Researcher: The target is the HTH araC/xylS-type domain-containing protein from Acetobacter: MLRHAGMSERSFRRHFHGETGMTWQDWIAQARLFHAANLLAEGQRVTDVAADVGYASLSAFAKAFTNLMGISPVRFRDL

The starting binder is an antibody Fv: VH: QVQLQQSGPELVRPGVSVKISCKGSGYTRKLRDAHWVKQSHAESLEWIGVIDLGDGETNYNQKFKDKATMTVDISSSTAYLELARLTSEDSAIYYCARSLGSNFPFSYWGQGTLVTVSS VL: DIVMTQTPKFLLVSAGDKVTITCKASQSIGFFLTWYQQKPGQSPKLLIYYVSYRAAGVPDRFTGSGYGTDFTFTISTVQAEDLAVYFCQQTYSYPSTFGGGTKVEIK

Predicted complex (target, then binder):
Amino acid sequence: MLRHAGMSERSFRRHFHGETGMTWQDWIAQARLFHAANLLAEGQRVTDVAADVGYASLSAFAKAFTNLMGISPVRFRDL
Amino acid sequence: QVQLQQSGPELVRPGVSVKISCKGSGYTRKLRDAHWVKQSHAESLEWIGVIDLGDGETNYNQKFKDKATMTVDISSSTAYLELARLTSEDSAIYYCARSLGSNFPFSYWGQGTLVTVSS
Amino acid sequence: DIVMTQTPKFLLVSAGDKVTITCKASQSIGFFLTWYQQKPGQSPKLLIYYVSYRAAGVPDRFTGSGYGTDFTFTISTVQAEDLAVYFCQQTYSYPSTFGGGTKVEIK
Repeated sequence: MLRHAGMSERSFRRHFHGETGMTWQDWIAQARLFHAANLLAEGQRVTDVAADVGYASLSAFAKAFTNLMGISPVRFRDL
Repeated sequence: QVQLQQSGPELVRPGVSVKISCKGSGYTRKLRDAHWVKQSHAESLEWIGVIDLGDGETNYNQKFKDKATMTVDISSSTAYLELARLTSEDSAIYYCARSLGSNFPFSYWGQGTLVTVSS
Repeated sequence: DIVMTQTPKFLLVSAGDKVTITCKASQSIGFFLTWYQQKPGQSPKLLIYYVSYRAAGVPDRFTGSGYGTDFTFTISTVQAEDLAVYFCQQTYSYPSTFGGGTKVEIK
């Protein structure tokens, strides 16, 4: 799943190619997760980022982020 | 406090090669993608390619595949761009930039390296 | 390659005016649209990414909107320090491509 500490998962680089049939809401949700990655890279707290990008539950955010990015929000921030 | 420091300007003759460096400092480990961008004039930015500072994997703009070679020194967080067989059309400012990965914005840019090819 | 058509190429405005710049992609790029500011003698600076998110420290007067192929960048009340060339960029697919730039001058 994840490679060595400090290195990003290659799936991260292939994650988005735009899918036929995606709804506007699907694109918005993905944009929010990509934005979250930028905020985490700045070192912001995972709980604050989840709220800022519109998740009511940290566990829902973590699941969605990990599904899209291939790595947990905490691990990604701490790389 | 991320900083990208590029090597100084180059004045060279046609037919030679030049190698430009871009050293990252500060908090740059997450910014694994190093991009190179050519600016021929004020309204012309062209993406040359990207190299992964973690494993050296590259993706080149086909336009530049026979002109440019990108390499990295992972231990020093330094990316390199080599431009081969220079002509006057290669005269430009060359920027390095860093991003988190594919589909991410270029969050930090070097100061640029002016390459002038003269006869 | 995805062609990014940016208009206008040049704007001469007064301080306090609203500036509007348009970027059109030759095919859908979703939300993978970025705006940069390049002041004279400087490297490009990230202003807005994913259409509408401002980078850290970027003032509220800079906004972006759009989706798919049609994107708009706005400076609500332009200031003297906003004199620059502005570029859009798509990061949807390789090769990444830039718009032709818009030079904004303050009279």

Where do they meet?

Modeller: On a mostly helical face of the target. Every structure and outcome here is computed, and none is measured. H: and L: mark the binder's heavy and light chains, each numbered sequentially, and residues without a prefix are the target's.

L:Phe31 lies against Trp27, Gln30, Ala31 and Phe34, while H:Phe104 covers Phe34, Ala37 and Met69. L:Tyr49, L:Tyr50 and L:Tyr53 gather around His35. H:Leu100 rests on Asn38, Ala41 and Phe76, and H:Lys30 hydrogen-bonds to the backbone of Arg77 and Leu79. Each variant is compared with the parent, the best design so far.

Researcher: What do H:R32H, H:S102Q, L:Y50W and L:Y94D do together?

Modeller: Predicted binding is much weaker. No reliable pose emerges, so only the old contacts offer clues. Removing H:Arg32 should ease repulsion from Arg3, but tryptophan may be too bulky where L:Tyr50 meets Phe34 and His35. The edits cannot be judged separately.

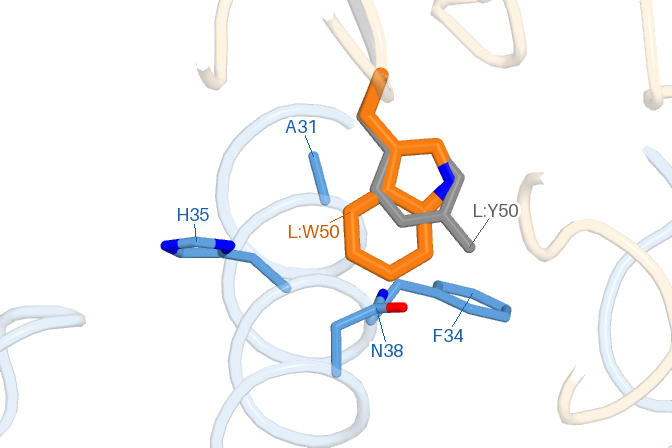
L:Y50W overlaid on the parent's pose near Phe34 and His35, with the old side chain gray, the new one orange and target residues blue. Dashes in these pictures mark polar contacts in a single prediction; the text follows the consensus of the predictions, so the two can differ.

Researcher: And H:Y27V, H:L100N, H:S102E and L:Y53Q?

Modeller: These also give much weaker predicted binding, with no dependable placement. Polar amides replace the leucine on Ala41 and Phe76 and the ring on His35, while a charge arrives near Phe34. Any of these might contribute.

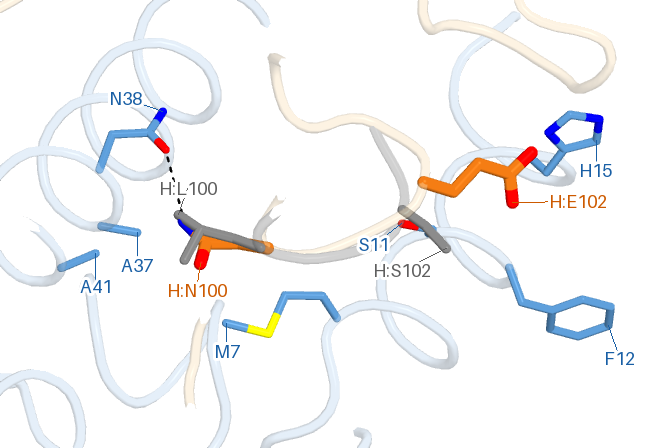
H:L100N and H:S102E, shown with target residues including Ala37, Asn38 and Ala41.

Researcher: What about L:Y50V alone?

Modeller: Predicted binding is stronger, and this becomes the parent. The tyrosine lay on Phe34 and His35 in CDR-L2, whereas the valine meets Ala31 in a shifted pose. I infer that a compact, branched side chain lets the loop settle against this helix better than a large ring does.

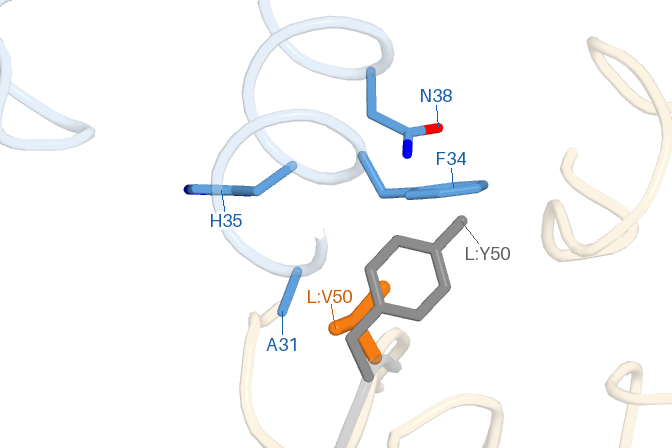
L:Y50V beside Ala31, Phe34, His35 and Asn38.

Researcher: How does that parent take H:Y27F, H:G101K, H:F104I and L:F31L?

Modeller: Binding is predicted to be much weaker, and the pose is uncertain. H:Phe104 covered Phe34, Ala37 and Met69, and L:Phe31 covered Trp27 and Ala31. Aliphatic replacements stay hydrophobic but may not match those flat rings. Losing glycine could also strain CDR-H3.

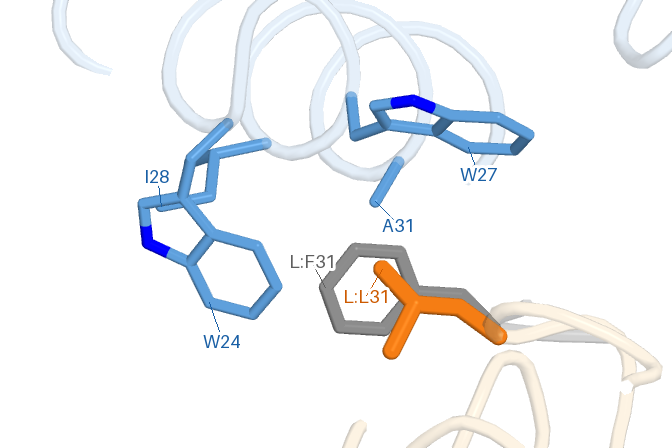
L:F31L overlaid on the parent's pose near Trp24, Trp27, Ile28 and Ala31.

Researcher: Suppose we make H:D55N, H:L100Y, H:S102R and L:S28L.

Modeller: That set strengthens predicted binding and is carried forward. L:Leu28 reaches His15 and Glu19, where serine had no steady partner. The pose shifts, bringing L:Phe32 and L:Tyr92 onto Trp27 and L:Tyr67 onto His4. H:Tyr100 keeps the leucine's contact with Ala41 and Phe76 but leaves Ala37 and Asn38. H:Arg102 only grazes Phe34, and H:Asn55 has no lasting contact. Broader light-chain packing may explain the gain, though no edit is isolated.

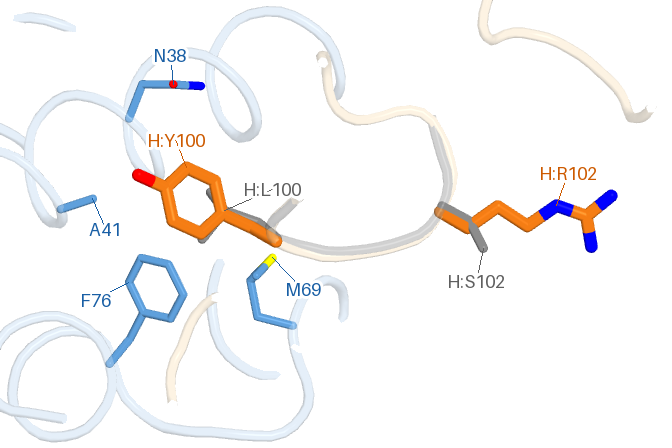
H:L100Y and H:S102R with Asn38, Ala41, Met69 and Phe76, the old binder overlaid on the new pose.

Researcher: What follows from H:S107A, L:F32G and L:Y53F?

Modeller: Weaker predicted binding, so the parent stays. Glycine gives up L:Phe32's packing on Trp27 and Phe34, the likeliest cost, although L:Val50 now reaches Phe34. L:Phe53 still sits on His35 without the hydroxyl, and H:Ala107 loses only a faint touch on Asn38.

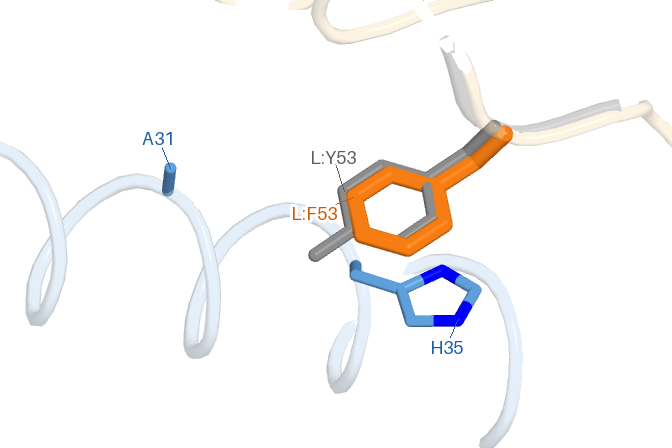
L:Y53F beside Ala31 and His35.

Researcher: How about H:Y100R, H:N103G, L:V50A and L:A56E?

Modeller: Predicted binding weakens sharply. H:Arg100 gains a hydrogen bond to Asn38 but lacks the tyrosine's contact with Phe76. H:Gly103 gives up firm packing on Phe34, and L:Ala50 loses Ala31. Where L:Ala56 rested on Glu42, glutamate now sets like charges together. The pose shifts, and repulsion plus thinner packing plausibly outweighs the new bond.

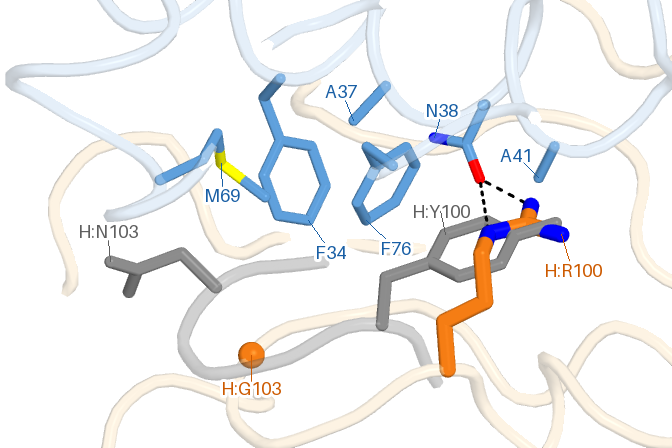
H:Y100R and H:N103G with Phe34, Asn38, Ala41 and Phe76.

Researcher: What happens with H:R102T, H:F104Y and L:A55F?

Modeller: The prediction is much weaker binding, which the contacts do not fully explain. H:Tyr104 meets Phe34, Ala37 and Met69 as phenylalanine did, and the other new side chains merely brush the target. H:Lys30 does lose its packing on Arg77 and its bond to Leu79. The added hydroxyl may sit poorly on a nonpolar patch, but that is conjecture.

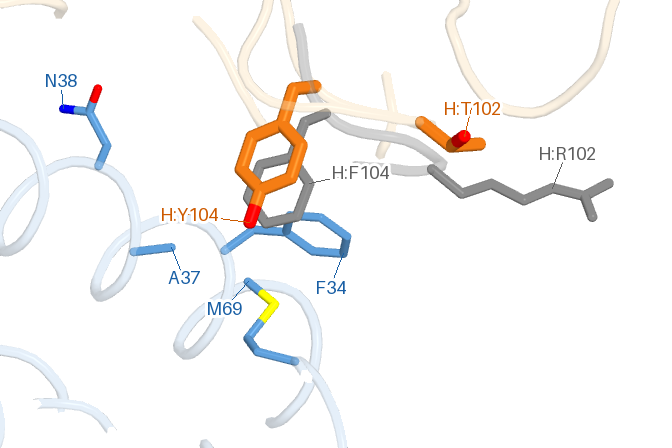
H:F104Y and H:R102T with Phe34, Ala37, Asn38 and Met69.

Researcher: And H:R102K, L:L28K, L:A56P and L:Y92G?

Modeller: Predicted binding comes out weaker. L:Lys28 trades packing on His15 and Glu19 for a hydrogen bond to the Glu19 backbone. L:Pro56 leaves Glu42, L:Gly92 leaves Trp27, and H:Lys102 has no steady contact. The shifted pose adds contacts elsewhere but loosens H:Lys30. Lost packing probably exceeds the gains.

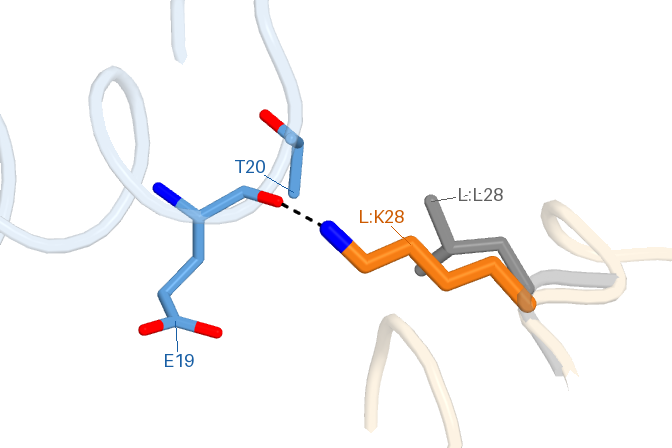
L:L28K near Glu19 and Thr20, with the old binder overlaid on the new pose.

Researcher: What do H:F104Y, L:F31V, L:Y49Q and L:Y92M give?

Modeller: Far weaker predicted binding, without a trustworthy pose. The edits remove the rings of L:Phe31 and L:Tyr92 from Trp27, along with framework residue L:Tyr49, which hydrogen-bonded to His35 and lay against Asn38. Smaller or more flexible side chains probably cover these surfaces less well.

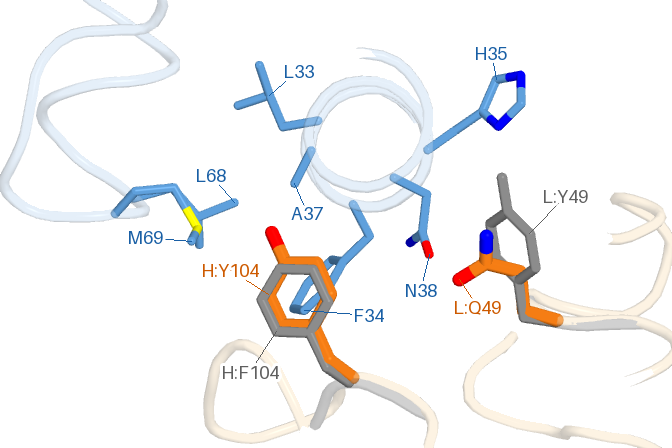
H:F104Y and L:Y49Q overlaid on the parent's pose near Phe34, His35, Ala37 and Asn38.

Researcher: How do H:S107R, L:G30N and L:S96P fare?

Modeller: Binding is predicted to be stronger, making this the new parent. Serine scarcely reached Asn38, but the longer H:Arg107 hydrogen-bonds to it and forms a salt bridge with Glu42. L:Asn30 adds a hydrogen bond to Trp27 that glycine lacked, while L:Pro96 makes no steady contact. As the pose shifts, H:Tyr100 bonds to Glu42 and H:Phe104 reaches Asn38, though H:Lys30 loses some of its hold. The new polar pairings are a plausible cause, but the credit belongs to the set.

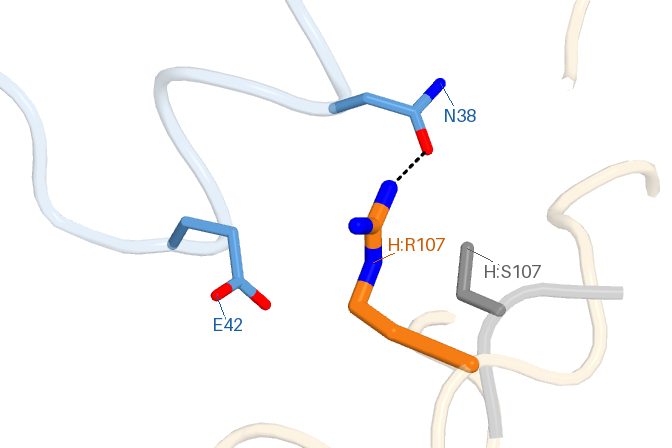
H:S107R with Asn38 and Glu42.

Researcher: From there, what about H:F104V, H:P105L, H:R107F and L:F31S?

Modeller: Predicted binding becomes much weaker, and no pose is convincing. Both H:Phe104 and L:Phe31 lose the rings that lay on Phe34, and phenylalanine cannot reproduce H:Arg107's salt bridge. Replacing the proline may also reshape CDR-H3.

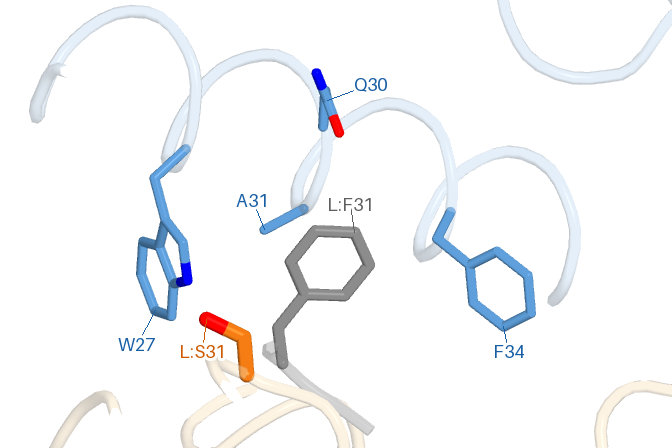
L:F31S overlaid on the parent's pose near Trp27, Gln30, Ala31 and Phe34.

Researcher: And H:Y108F, L:L28Y, L:F31N and L:Y49R?

Modeller: Expected binding is far weaker, with the placement unresolved. H:Phe108 lacks the hydroxyl that bonded to Glu42, and a larger side chain replaces the leucine on Thr20. Polar groups supplant the rings on Trp27 and His35, which could be the greater loss.

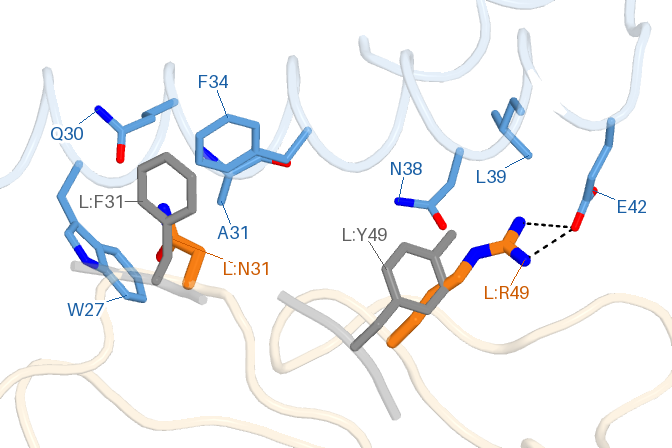
L:F31N and L:Y49R with Trp27, Phe34, Asn38 and Glu42.

Researcher: What comes of H:F104D, L:F32A, L:Y49K and L:Y53H?

Modeller: A large drop in predicted binding, and no credible pose. H:Phe104 and L:Phe32 packed against Phe34, and the tyrosines against His35. Putting aspartate on a largely nonpolar patch is probably costly, but all these contacts are disturbed at once.

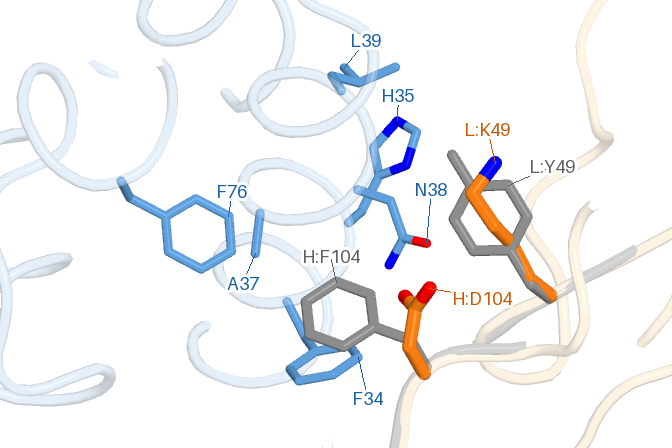
H:F104D and L:Y49K overlaid on the parent's pose near Phe34, His35, Asn38 and Phe76.

Researcher: What does H:Y100G do alone?

Modeller: Predicted binding is about the same, and the parent is kept. Glycine loses the packing on Ala41 and Glu42 and the hydrogen bond to Glu42. H:Tyr108's bond to Glu42 and L:Tyr67's packing on His15 also go, while H:Pro105 settles onto Asn38. Those lost contacts seem dispensable here, a reminder that a visible contact need not add much.

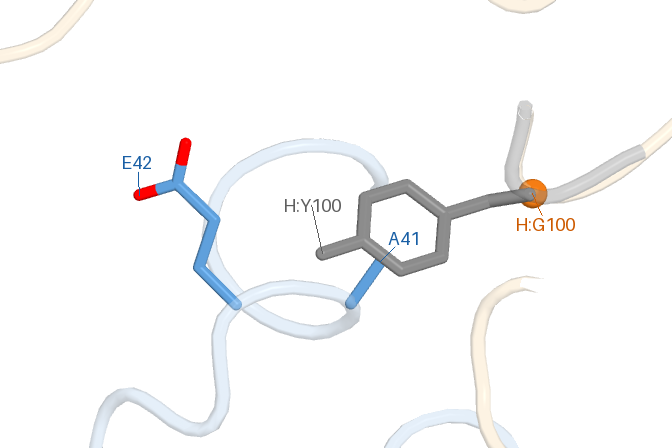
H:Y100G beside Ala41 and Glu42.

Researcher: And H:F104R alone?

Modeller: It weakens predicted binding. Phenylalanine sat firmly on Phe34, Ala37, Asn38 and Phe76, whereas arginine only skims them and Met69. H:Arg107 also loses its bond to Asn38 and its packing on Glu42. I infer that the phenyl ring both fills this patch and steadies the rest of CDR-H3.

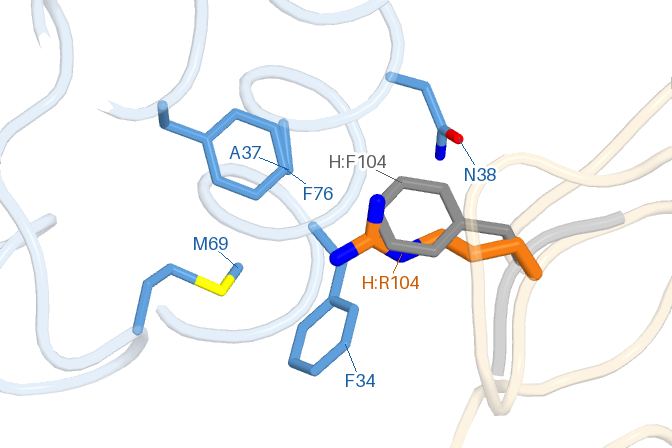
H:F104R with Phe34, Ala37, Asn38, Met69 and Phe76.

Researcher: What about H:K30E, L:N30Y and L:F32Y?

Modeller: Predicted binding is much weaker, and the complex has no reliable arrangement. H:Lys30 bonded to the Arg77 backbone, and a glutamate side chain cannot donate such a bond. L:Tyr30 replaces the amide bonded to Trp27 with a bulky ring, and L:Tyr32 adds a hydroxyl near Phe34. Their separate effects are unknown.

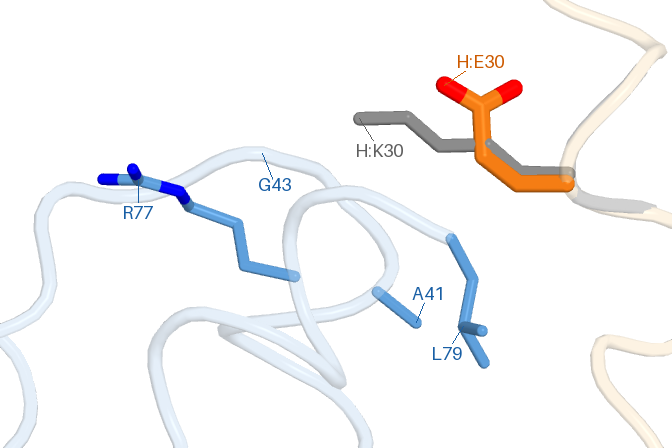
H:K30E overlaid on the parent's pose near Ala41, Gly43, Arg77 and Leu79.

Researcher: Which design is best overall?

Modeller: The one carrying H:D55N, H:L100Y, H:S102R, H:S107R, L:S28L, L:G30N, L:Y50V and L:S96P. Its modelled interface is confident, and its predicted binding is much stronger than the starting design's.

Its sequence is: VH: QVQLQQSGPELVRPGVSVKISCKGSGYTRKLRDAHWVKQSHAESLEWIGVIDLGNGETNYNQKFKDKATMTVDISSSTAYLELARLTSEDSAIYYCARSYGRNFPFRYWGQGTLVTVSS VL: DIVMTQTPKFLLVSAGDKVTITCKASQLINFFLTWYQQKPGQSPKLLIYVVSYRAAGVPDRFTGSGYGTDFTFTISTVQAEDLAVYFCQQTYSYPPTFGGGTKVEIK

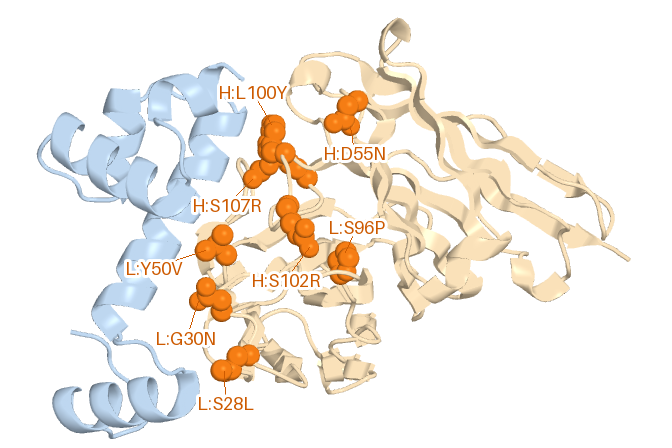
The whole final complex, with the target pale blue, the binder pale orange and side chains that differ from the start as orange spheres.

Researcher: So what does this target want from a binder?

Modeller: The predictions favor aromatic cover along the helical face from Trp27 to Asn38. That means phenylalanine at H:104 against Phe34, Ala37 and Phe76, and a compact valine at L:50 against Ala31, both supported by single edits. Grouped edits also suggest keeping L:Phe31 on Trp27 and Phe34, L:Phe32 on Phe34, and L:Tyr49 on His35.

Around that core, they favor designs with arginine at H:107 for Asn38 and Glu42, asparagine at L:30 for Trp27, and lysine at H:30 for the Arg77 backbone. H:100 can do without its side chain in the best design.

They disfavor charge at H:104 and a tyrosine at L:50. With less certainty, they also argue against an acidic group facing Glu42 and against stripping the rings that cover Trp27, Phe34 and His35.